# Designing a minibinder for PHLOEM PROTEIN 2-LIKE A9-like

The target is the asterid protein PHLOEM PROTEIN 2-LIKE A9-like.

Target sequence: MTSNPHFEGNPDLFYCDKNLQKTKIYPGALSIVWGNDGRYWKPIKQTKPSYADGEMPPAELIQVNWLEVTGSVEVKRNRRYSVQFQVSLTQDAFGWGNSPVYFMAKREGCSKSQVIWRKCSLSSMPAGRKIYVPGNLVVDSGNALQLQFGLYEVWTGKWKGGLKIHHVLVEPAAL

Starting binder: MTKEERIEEVQDLLELMSSFEENGFGPFDYDEDDDESDREDYKSFEEEMKKFRAELEEELKELQQ

Folding the sequences together gives this model.
């Protein structure tokens, strides 16, 4: 095959407020399984916004039976961070009642026992409303300068669609 | 899509599944301190993923006839 069906993001597609330690990771910076296949995802924009803290079009899921969206972010050592995906559902969204999705975050180089997982049901979201999920995904950076995160539903083999991912927000967590 | 394209897709899915299992089966690496509800979730996902893999393997076999 002459093209990769999986979307590999451009790591430069983020906005970082250094003073607040707040980073917005745009959809074009994410790694998305099947993300280059127009049967499964709409084309994902990789151009940077023309101004700081701008908005980009969301990554829009048409349908998949393997949902895996991952990314990374530069952080400072010895800090706590909240990781949230801003998402919404389209009017024709489906399949989210079959199982929850799982969000993951970890510091680079941690053991498997230090990986944080949070279950989240998307089935009750009103169509069109942007929300931050999961709301309780907090990870320590320890000695690492990078965090890794993801959104997963890879277990059921069931089809689901109509999810929009607007950005991933990484910011200091309150203790 | 063509038969050959579907074969490649199924092979990619099986490779993703194997890689995911090798790097971590998600929230399913638990220890003795995990509560009972988490253990039941692990069991259910393991069963679901076995079914998913079996369906993909059967489809691949049929496509390669």
């Amino acid at each position: 095959m002459t093209s990769n069906p999986h979307f590999e993001g451009n790591p430069d597609l983020f906005y970082c407020d250094k003073n607040l330690q707040k980073t917005k990771i745009y959809p074009g910076a994410l790694s998305i399984v099947w993300g280059n296949d127009g049967r499964y995802w709409k084309p994902i924009k990789q151009t940077k916004p023309s101004y700081a803290d701008g908005e980009m079009p969301p990554a829009e899921l048409i349908q998949v039976n393997w949902l895996e969206v991952t990314g990374s972010v530069e952080v400072k050592r010895n800090r706590r961070y909240s990781v949230q995906f801003q998402v919404s559902l389209t009017q024709d969204a489906f399949g989210w009642g079959n199982s929850p999705v799982y969000f993951m975050a970890k510091r680079e180089g941690c053991s498997k026992s230090q990986v944080i997982w949070r279950k989240c049901s998307l089935s009750s979201m009103p169509a069109g409303r942007k929300i931050y999920v999961p709301g309780n995904l907090v990870v320590d950076s320890g000695n690492a300068l990078q965090l890794q995160f993801g959104l997963y539903e890879v277990w059921t083999g069931k089809w689901k669609g109509g999810l929009k991912i607007h950005h991933v927000l990484v910011e200091p967590a309150a203790l | 899509m063509t038969k050959e394209e579907r074969i490649e897709e199924v092979q990619d899915l099986l490779e993703l599944m194997s890689s995911f299992e090798e790097n971590g089966f998600g929230p399913f690496d638990y220890d003795e301190d995990d509560d009972e509800s988490d253990r039941e979730d692990y069991k259910s996902f393991e069963e679901e993923m076995k079914k998913f893999r079996a369906e993909l393997e059967e489809e691949l076999k049929e496509l390669q006839q």

All structures here are modeled, and the effects on binding are estimates that no experiment has tested.

## F20Y, N23Y and D29V

In the starting binder, our baseline, Phe20 on helix 1 nestles among target Trp66, Tyr152, Val154 and Trp155. Asn23 grazes target Lys112, and loop residue Asp29 has no steady partner. How does predicted affinity change with these mutations?

It falls, and the baseline stays. The candidate cannot be placed reliably, so contacts offer no explanation, though a hydroxyl might suit Phe20's hydrophobic surroundings poorly.

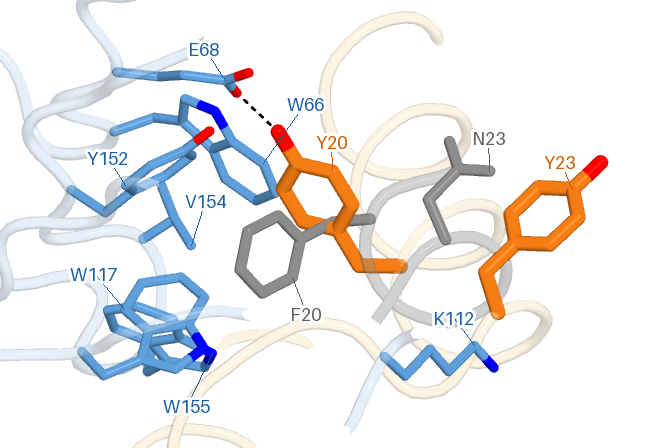
F20Y and N23Y near target Trp66, Lys112, Tyr152 and Trp155, with old side chains gray, new ones orange and target residues blue. These views use one predicted model apiece and draw its polar contacts as dashes; some don't hold up in repeat predictions, and the text doesn't count them.

## L16K, G26M and F52W

Leu16 rests on target Trp66, and Gly26's backbone hydrogen-bonds to target Trp117. On helix 2, Phe52 meets target Asn65, Trp66, Thr156 and Gly157. Is binding impaired?

Not at all: predicted binding is enhanced, making this the baseline. Lys16 adds target His6 and Val33, while Trp52 trades Thr156 for Val154. Met26 loses the hydrogen bond. The longer chain and broader ring may cover more surface, but neither earns credit alone.

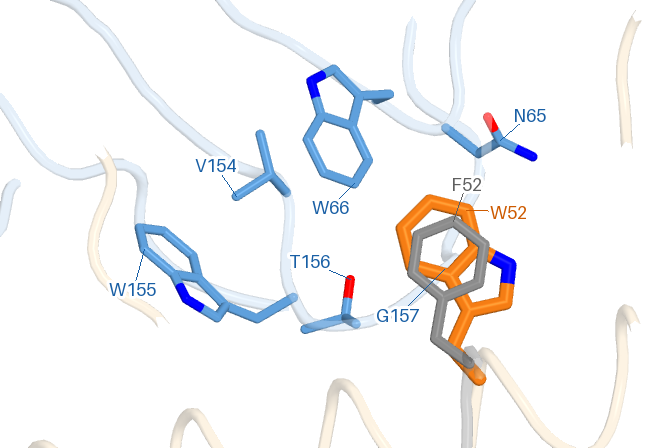
F52W beside target Asn65, Trp66, Val154 and Gly157.

## M1Y, K16R and M17L

Met1 touches target Arg39, Lys16 lies along target His6, Val33 and Trp66, and Met17 also meets Trp66. Does this candidate undermine what the baseline does well?

Yes, the prediction is worse, and it is dropped. All keep their partners, and Arg16 even hydrogen-bonds to target His6 and forms a salt bridge with Glu68. However, binder Met49 and Trp52 lose target Val154, and Met49 also loses Trp66, which may outweigh those gains.

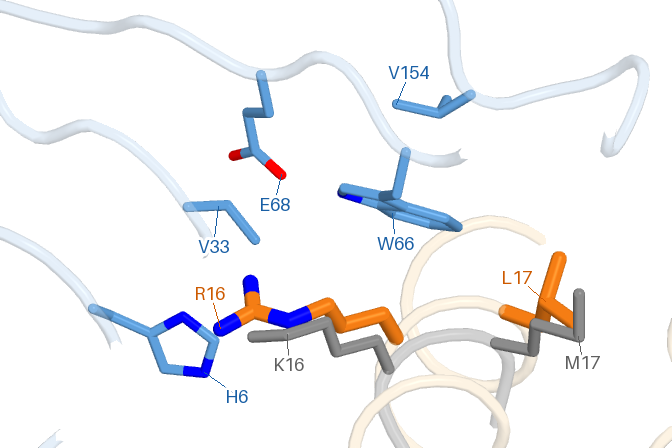
K16R and M17L near target His6, Val33, Trp66 and Glu68.

## D12F, F25M and F45I

Asp12 hydrogen-bonds to target His6 and touches Trp34. Phe25's backbone bonds to target Trp155, and Phe45 sits against target Tyr102 and Trp155. What happens to predicted affinity?

It rises, and this becomes the baseline. Phe12 covers target His6, Val33 and Trp34, a patch that plausibly prefers a ring to a charge. Met25 reaches target Trp117 and Tyr152, while Ile45 keeps its predecessor's partners. Binder Lys16 also gains a salt bridge to target Glu68, so several changes may contribute.

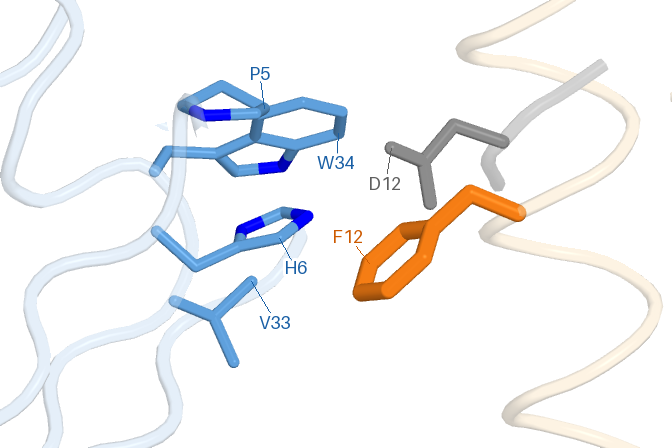
D12F beside target His6, Val33 and Trp34.

## E9Q, D41E and M49F

Glu9 touches target Trp34, hydrogen-bonds to Tyr40 and pairs with Arg39, but lies near the like-charged Asp37. Binder Asp41 pairs with target Lys119, and Met49 meets target Trp155 through side chain and backbone. Does binding suffer?

No, it is predicted to improve, and the mutations carry forward. Gln9 keeps Trp34 and Tyr40 without the repulsion, while binder Glu5 takes over Arg39, though it too nears Asp37. Glu41 keeps its salt bridge and adds target Pro100, and Phe49 retains the hold on Trp155. Extra reach and aromatic surface may both help.

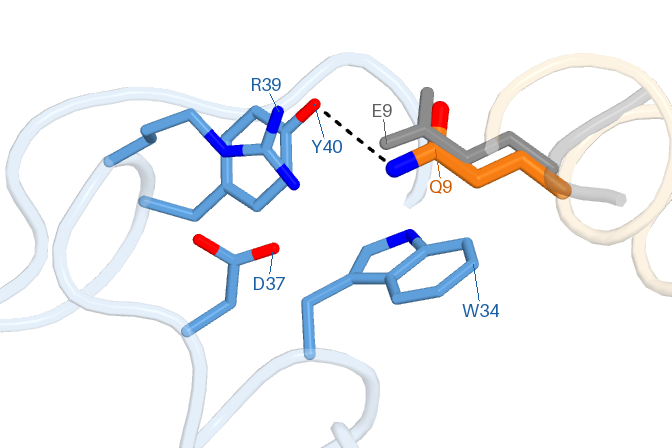
E9Q among target Trp34, Asp37, Arg39 and Tyr40.

## N23G, Y30F and E48S

Asn23 skims target Lys112, Tyr30 has no regular partner, and Glu48 touches target Thr156 while pairing with Lys158. Do these mutations undercut the baseline?

No, the candidate keeps pace in the prediction, though it is not adopted. Ser48 loses the salt bridge. Phe30 joins target Tyr102, Trp117 and Trp155, while binder Pro27 loses Trp117 and Phe28 loses Trp155. Gains and losses may cancel.

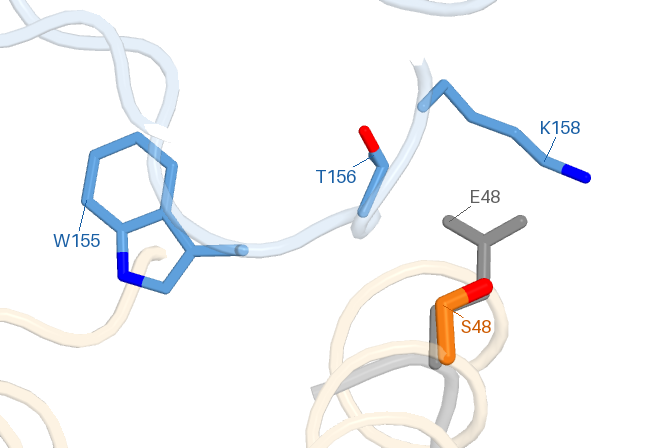
E48S near target Trp155, Thr156 and Lys158.

## Q9V, F12L and E41Q

Gln9 hydrogen-bonds to target Tyr40, Phe12 covers target His6, Val33 and Trp34, and Glu41 pairs with target Lys119. How does predicted affinity respond?

It falls, so the baseline stands. Val9 cannot make the hydrogen bond, Leu12 misses Val33, and Gln41 reduces the salt bridge to a hydrogen bond. Any of these could be costly.

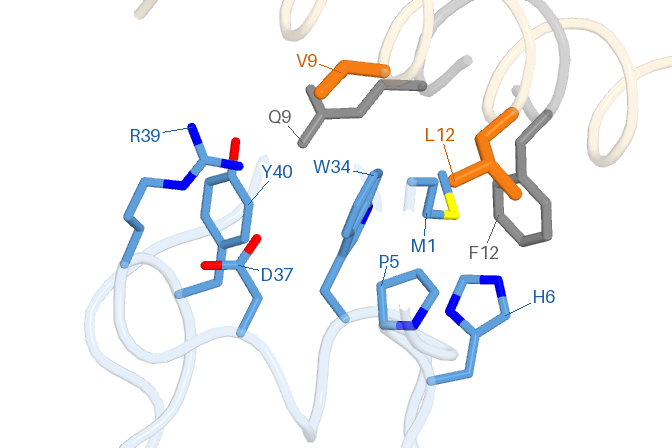
F12L and Q9V near target His6, Trp34 and Tyr40.

## L13F, K16D and F20I

On helix 1, Leu13 spans target Trp34 and Trp66, Lys16 pairs with target Glu68, and Phe20 meets target Trp66, Glu68, Tyr152 and Val154. Is binding weakened?

Yes, severely in the prediction, and the candidate is discarded. Phe13 keeps both tryptophans, but Ile20 loses Glu68 and Tyr152. Asp16 puts a negative charge beside Glu68, probably turning attraction into repulsion.

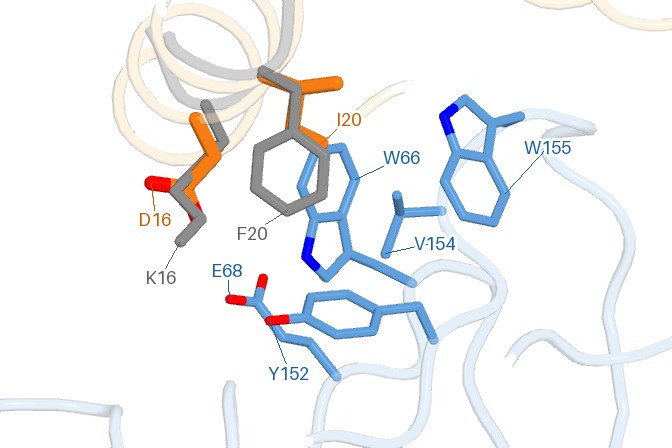
F20I and K16D near target Trp66, Glu68, Tyr152 and Val154.

## E5Q, F12L and F49A

Glu5 pairs with target Arg39, Phe12 spans target His6, Val33 and Trp34, and Phe49 leans on target Trp155 with a backbone hydrogen bond. Does this set erode the baseline's strengths?

Yes, it is predicted to do far worse and is dropped. Neutral Gln5 only brushes Arg39, Leu12 retains just Trp34, and Ala49 touches Trp155 without the backbone bond. Smaller side chains likely leave the target's tryptophans poorly covered.

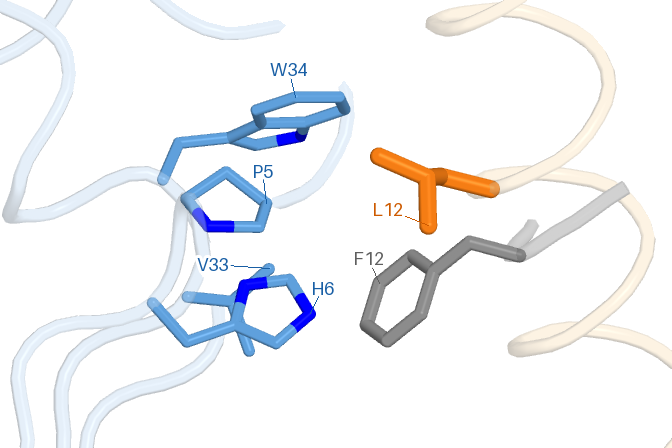
F12L beside target His6, Val33 and Trp34.

## M1F, Q9N and L13A

Met1 grazes target Arg39 and Tyr40, Gln9 hydrogen-bonds to that tyrosine, and Leu13 bridges target Trp34 and Trp66. Which way does predicted affinity move?

It falls sharply, leaving the baseline in place. Phe1 settles against Arg39 and Tyr40, but Asn9, apparently too short, loses the hydrogen bond. Ala13 scarcely reaches Trp66 and misses Trp34, probably leaving a gap.

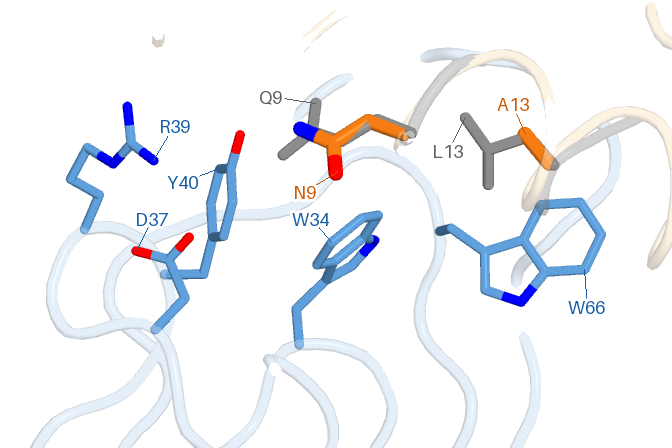
Q9N and L13A near target Trp34, Tyr40 and Trp66.

## K16M, P27D and I45T

Lys16 meets target Trp66 and Glu68. Pro27, in the loop, sits against target Tyr102, Trp117 and Trp155, and Ile45 shares Tyr102 and Trp155. Is binding impaired?

Yes, predicted binding is greatly impaired, and the candidate is rejected. No dependable binding position emerges, so any reason is tentative: Met16 cannot form a salt bridge, and Asp27 and Thr45 would bring polar groups to an aromatic patch.

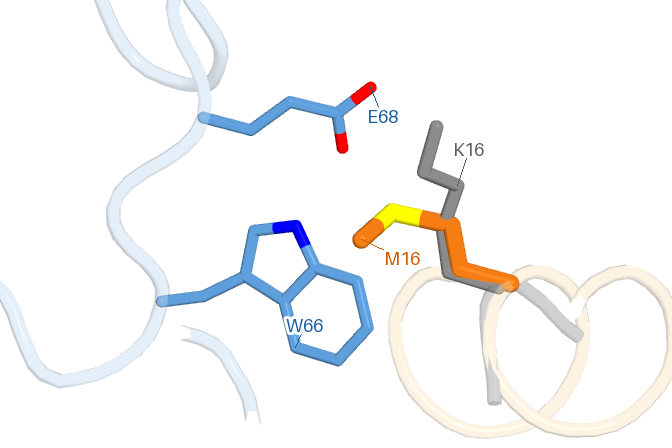
K16M beside target Trp66 and Glu68, with the candidate overlaid on the baseline's pose.

## M25L, P27Y and W52N

Met25 touches target Trp117 and Tyr152, and Pro27 meets target Tyr102, Trp117 and Trp155. Trp52 covers target Asn65, Trp66 and the loop from Val154 to Gly157. Do these mutations undermine the baseline?

Yes, heavily, according to the prediction, so none is kept. Leu25 loses Tyr152, Tyr27 finds no steady partner, and Asn52 merely skims the target loop. Proline's compact rigidity and tryptophan's breadth both seem hard to replace.

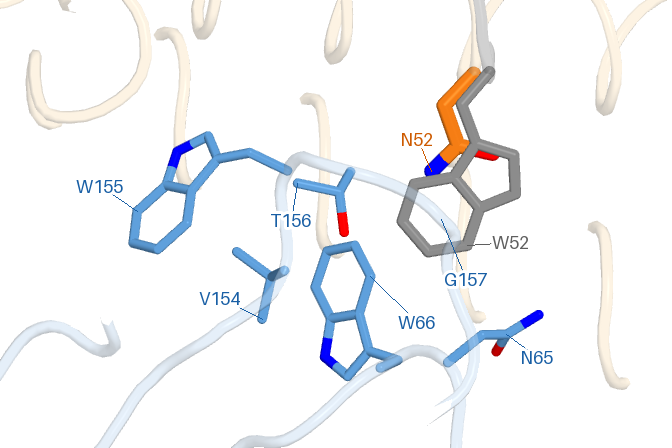
W52N near target Asn65, Trp66, Val154 and Trp155.

## E8H, F12M and F28M

Glu8 has no lasting target contact. Phe12 covers target His6, Val33 and Trp34, and loop residue Phe28 meets target Tyr102 and Trp155. What becomes of predicted affinity?

It declines, and the baseline stays. His8 is likewise unengaged, Met12 loses Val33, and Met28 holds neither partner. Flexible chains may fit these surfaces less well than flat rings.

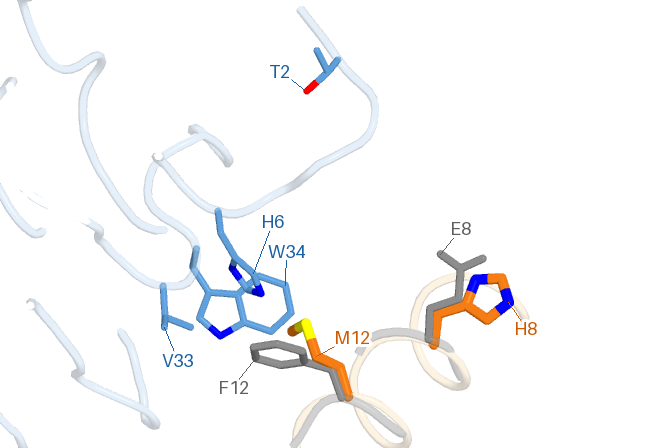
F12M and E8H near target His6, Val33 and Trp34.

## M1W, M17F and F49M

Met1 brushes target Arg39 and Tyr40, Met17 touches target Trp66, and Phe49 holds target Trp155. Is binding harmed?

Yes, it is modeled as weaker, and the candidate is dropped. Trp1 lies against target Arg39, Tyr40 and Trp159 and hydrogen-bonds to Tyr40, while Phe17 and Met49 keep their partners. But binder Phe20 loses target Trp66, and Met25 trades target Tyr152 for Met104. Bulk at position 17 may disturb its neighbors.

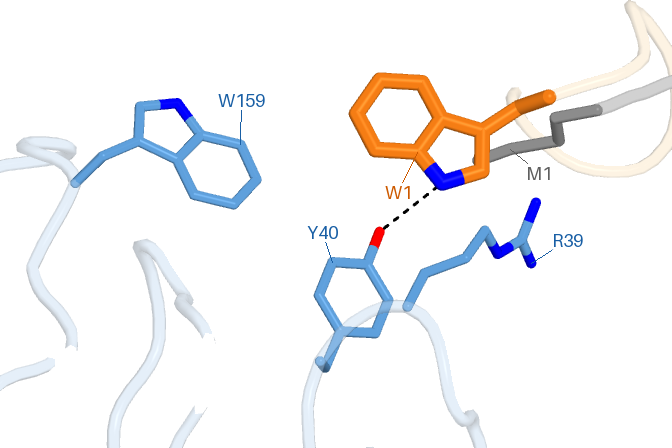
M1W beside target Arg39, Tyr40 and Trp159.

## E5D, L13H and F28T

Glu5 pairs with target Arg39, Leu13 lies against target Trp34 and Trp66, and Phe28 meets target Tyr102 and Trp155. Does this candidate weaken what the baseline offers?

Yes, its prediction is poorer, so it is set aside. His13 keeps both tryptophans and adds a hydrogen bond to Trp34. Asp5 and Thr28, however, lose steady contact, perhaps for lack of reach.

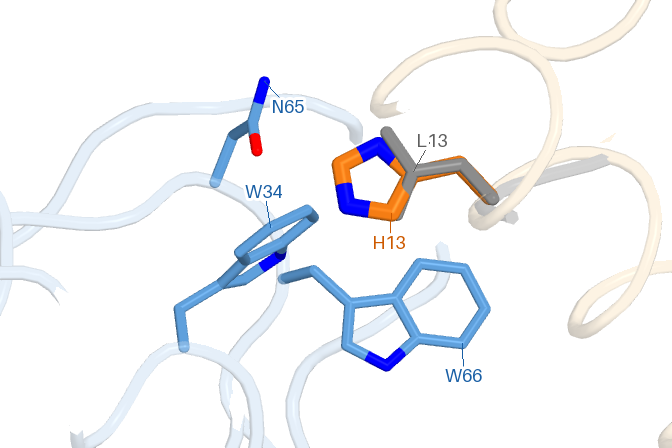
L13H beside target Trp34, Asn65 and Trp66.

## M1E, Q9L and I45Q

Met1 lightly touches target Arg39 and Tyr40, Gln9 meets target Trp34 and bonds to Tyr40, and Ile45 rests on target Tyr102 and Trp155. How does predicted affinity change?

It falls, and the baseline holds. Glu1 finds no stable partner, and Leu9 keeps only Trp34. Gln45 hydrogen-bonds to Tyr102 but leaves Trp155, probably a poor trade on this hydrophobic surface.

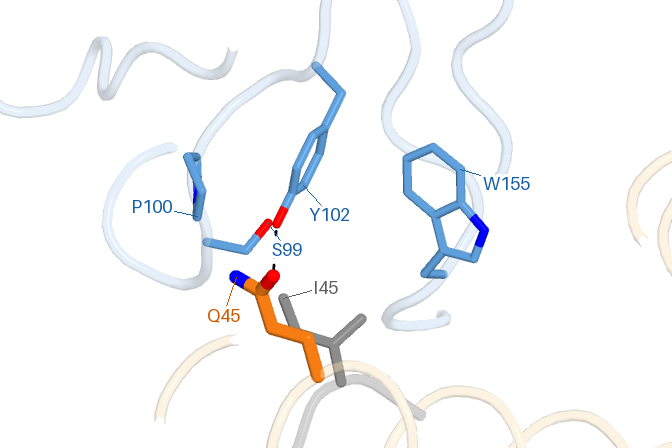
I45Q near target Pro100, Tyr102 and Trp155.

## F12R, P27A and F49L

Phe12 lies over target His6, Val33 and Trp34. Pro27 meets target Tyr102, Trp117 and Trp155, and Phe49 also holds Trp155. Is binding compromised?

Yes, the predicted loss is large, and the candidate is discarded. Arg12 keeps Trp34 but exchanges His6 and Val33 for target Pro5. Ala27 disengages, and Leu49 loses the backbone bond to Trp155. A poorer shape match at each site is a plausible cause.

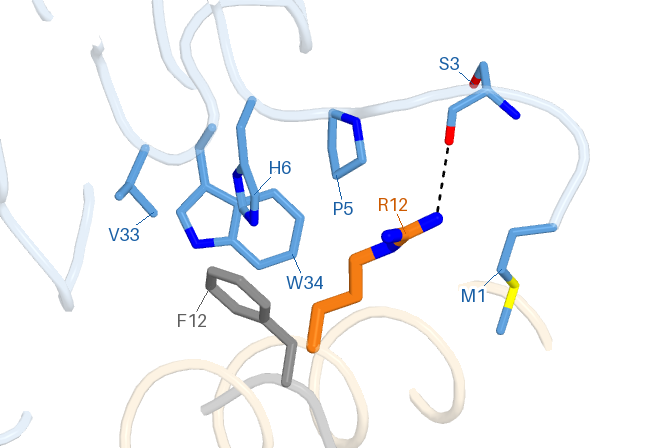
F12R near target Pro5, His6, Val33 and Trp34.

## K16F, M26G and F49M

Lys16 touches target Trp66 and pairs with Glu68, while Met26 and Phe49 both meet target Trp155. Do these mutations undermine the baseline?

Yes, predicted binding worsens, so they are not kept. Gly26 regains its backbone bond to target Trp117, and Met49 adds target Trp66 and Val154. Phe16 gives up the salt bridge and spreads onto target His6, Val33 and Trp34, while binder Phe12 loses His6 and Val33. The rings may compete for one patch.

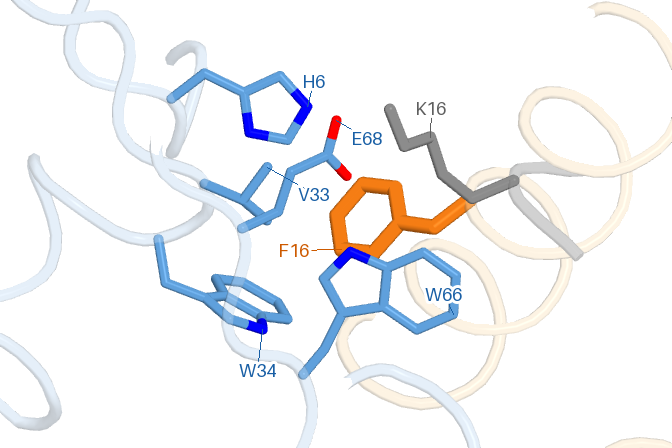
K16F among target His6, Val33, Trp34, Trp66 and Glu68.

## The resulting design

The best design carries L16K, G26M, F52W, D12F, F25M, F45I, E9Q, D41E and M49F. It is predicted to bind far better than the start, with a confidently modeled interface.

Final binder: MTKEERIEQVQFLLEKMSSFEENGMMPFDYDEDDDESDREEYKSIEEEFKKWRAELEEELKELQQ

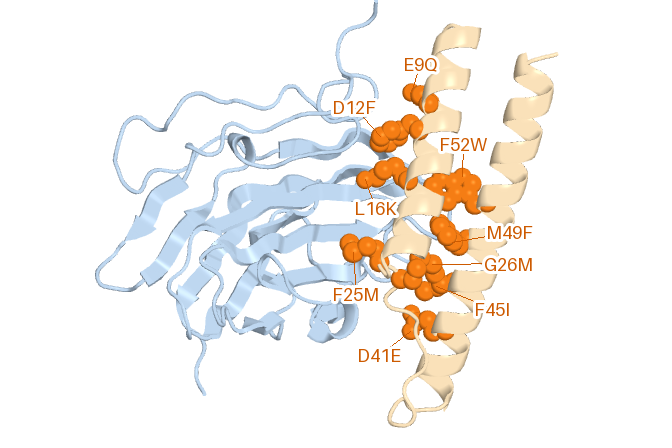
The whole final complex, with the target pale blue, the binder pale orange and side chains that differ from the start as orange spheres.

## What this target wants

Because mutations came in groups, preferences at single positions are inferences. The predictions favor close hydrophobic cover of the target's aromatic residues. On helix 1, that means Phe12 over target His6, Val33 and Trp34, Leu13 and Met17 against target Trp66, and Phe20 reaching target Tyr152 and Val154. In the loop, Met25, Met26, compact Pro27 and aromatic Phe28 together cover target Tyr102, Trp117, Tyr152 and Trp155. Helix 2 adds nonpolar Ile45 and Phe49 against target Trp155, with broad Trp52 beside target Trp66.

Around this core, the predictions favor long polar side chains: neutral Gln9 for target Tyr40, Lys16 for target Glu68, Glu5 for target Arg39 and Glu41 for target Lys119.

They disfavor replacing Pro27, shrinking the core side chains, putting polar groups at binder positions 12 or 45, and placing an acid at 16. An added contact or hydrogen bond is no guarantee of better predicted binding, especially when neighboring residues lose their hold.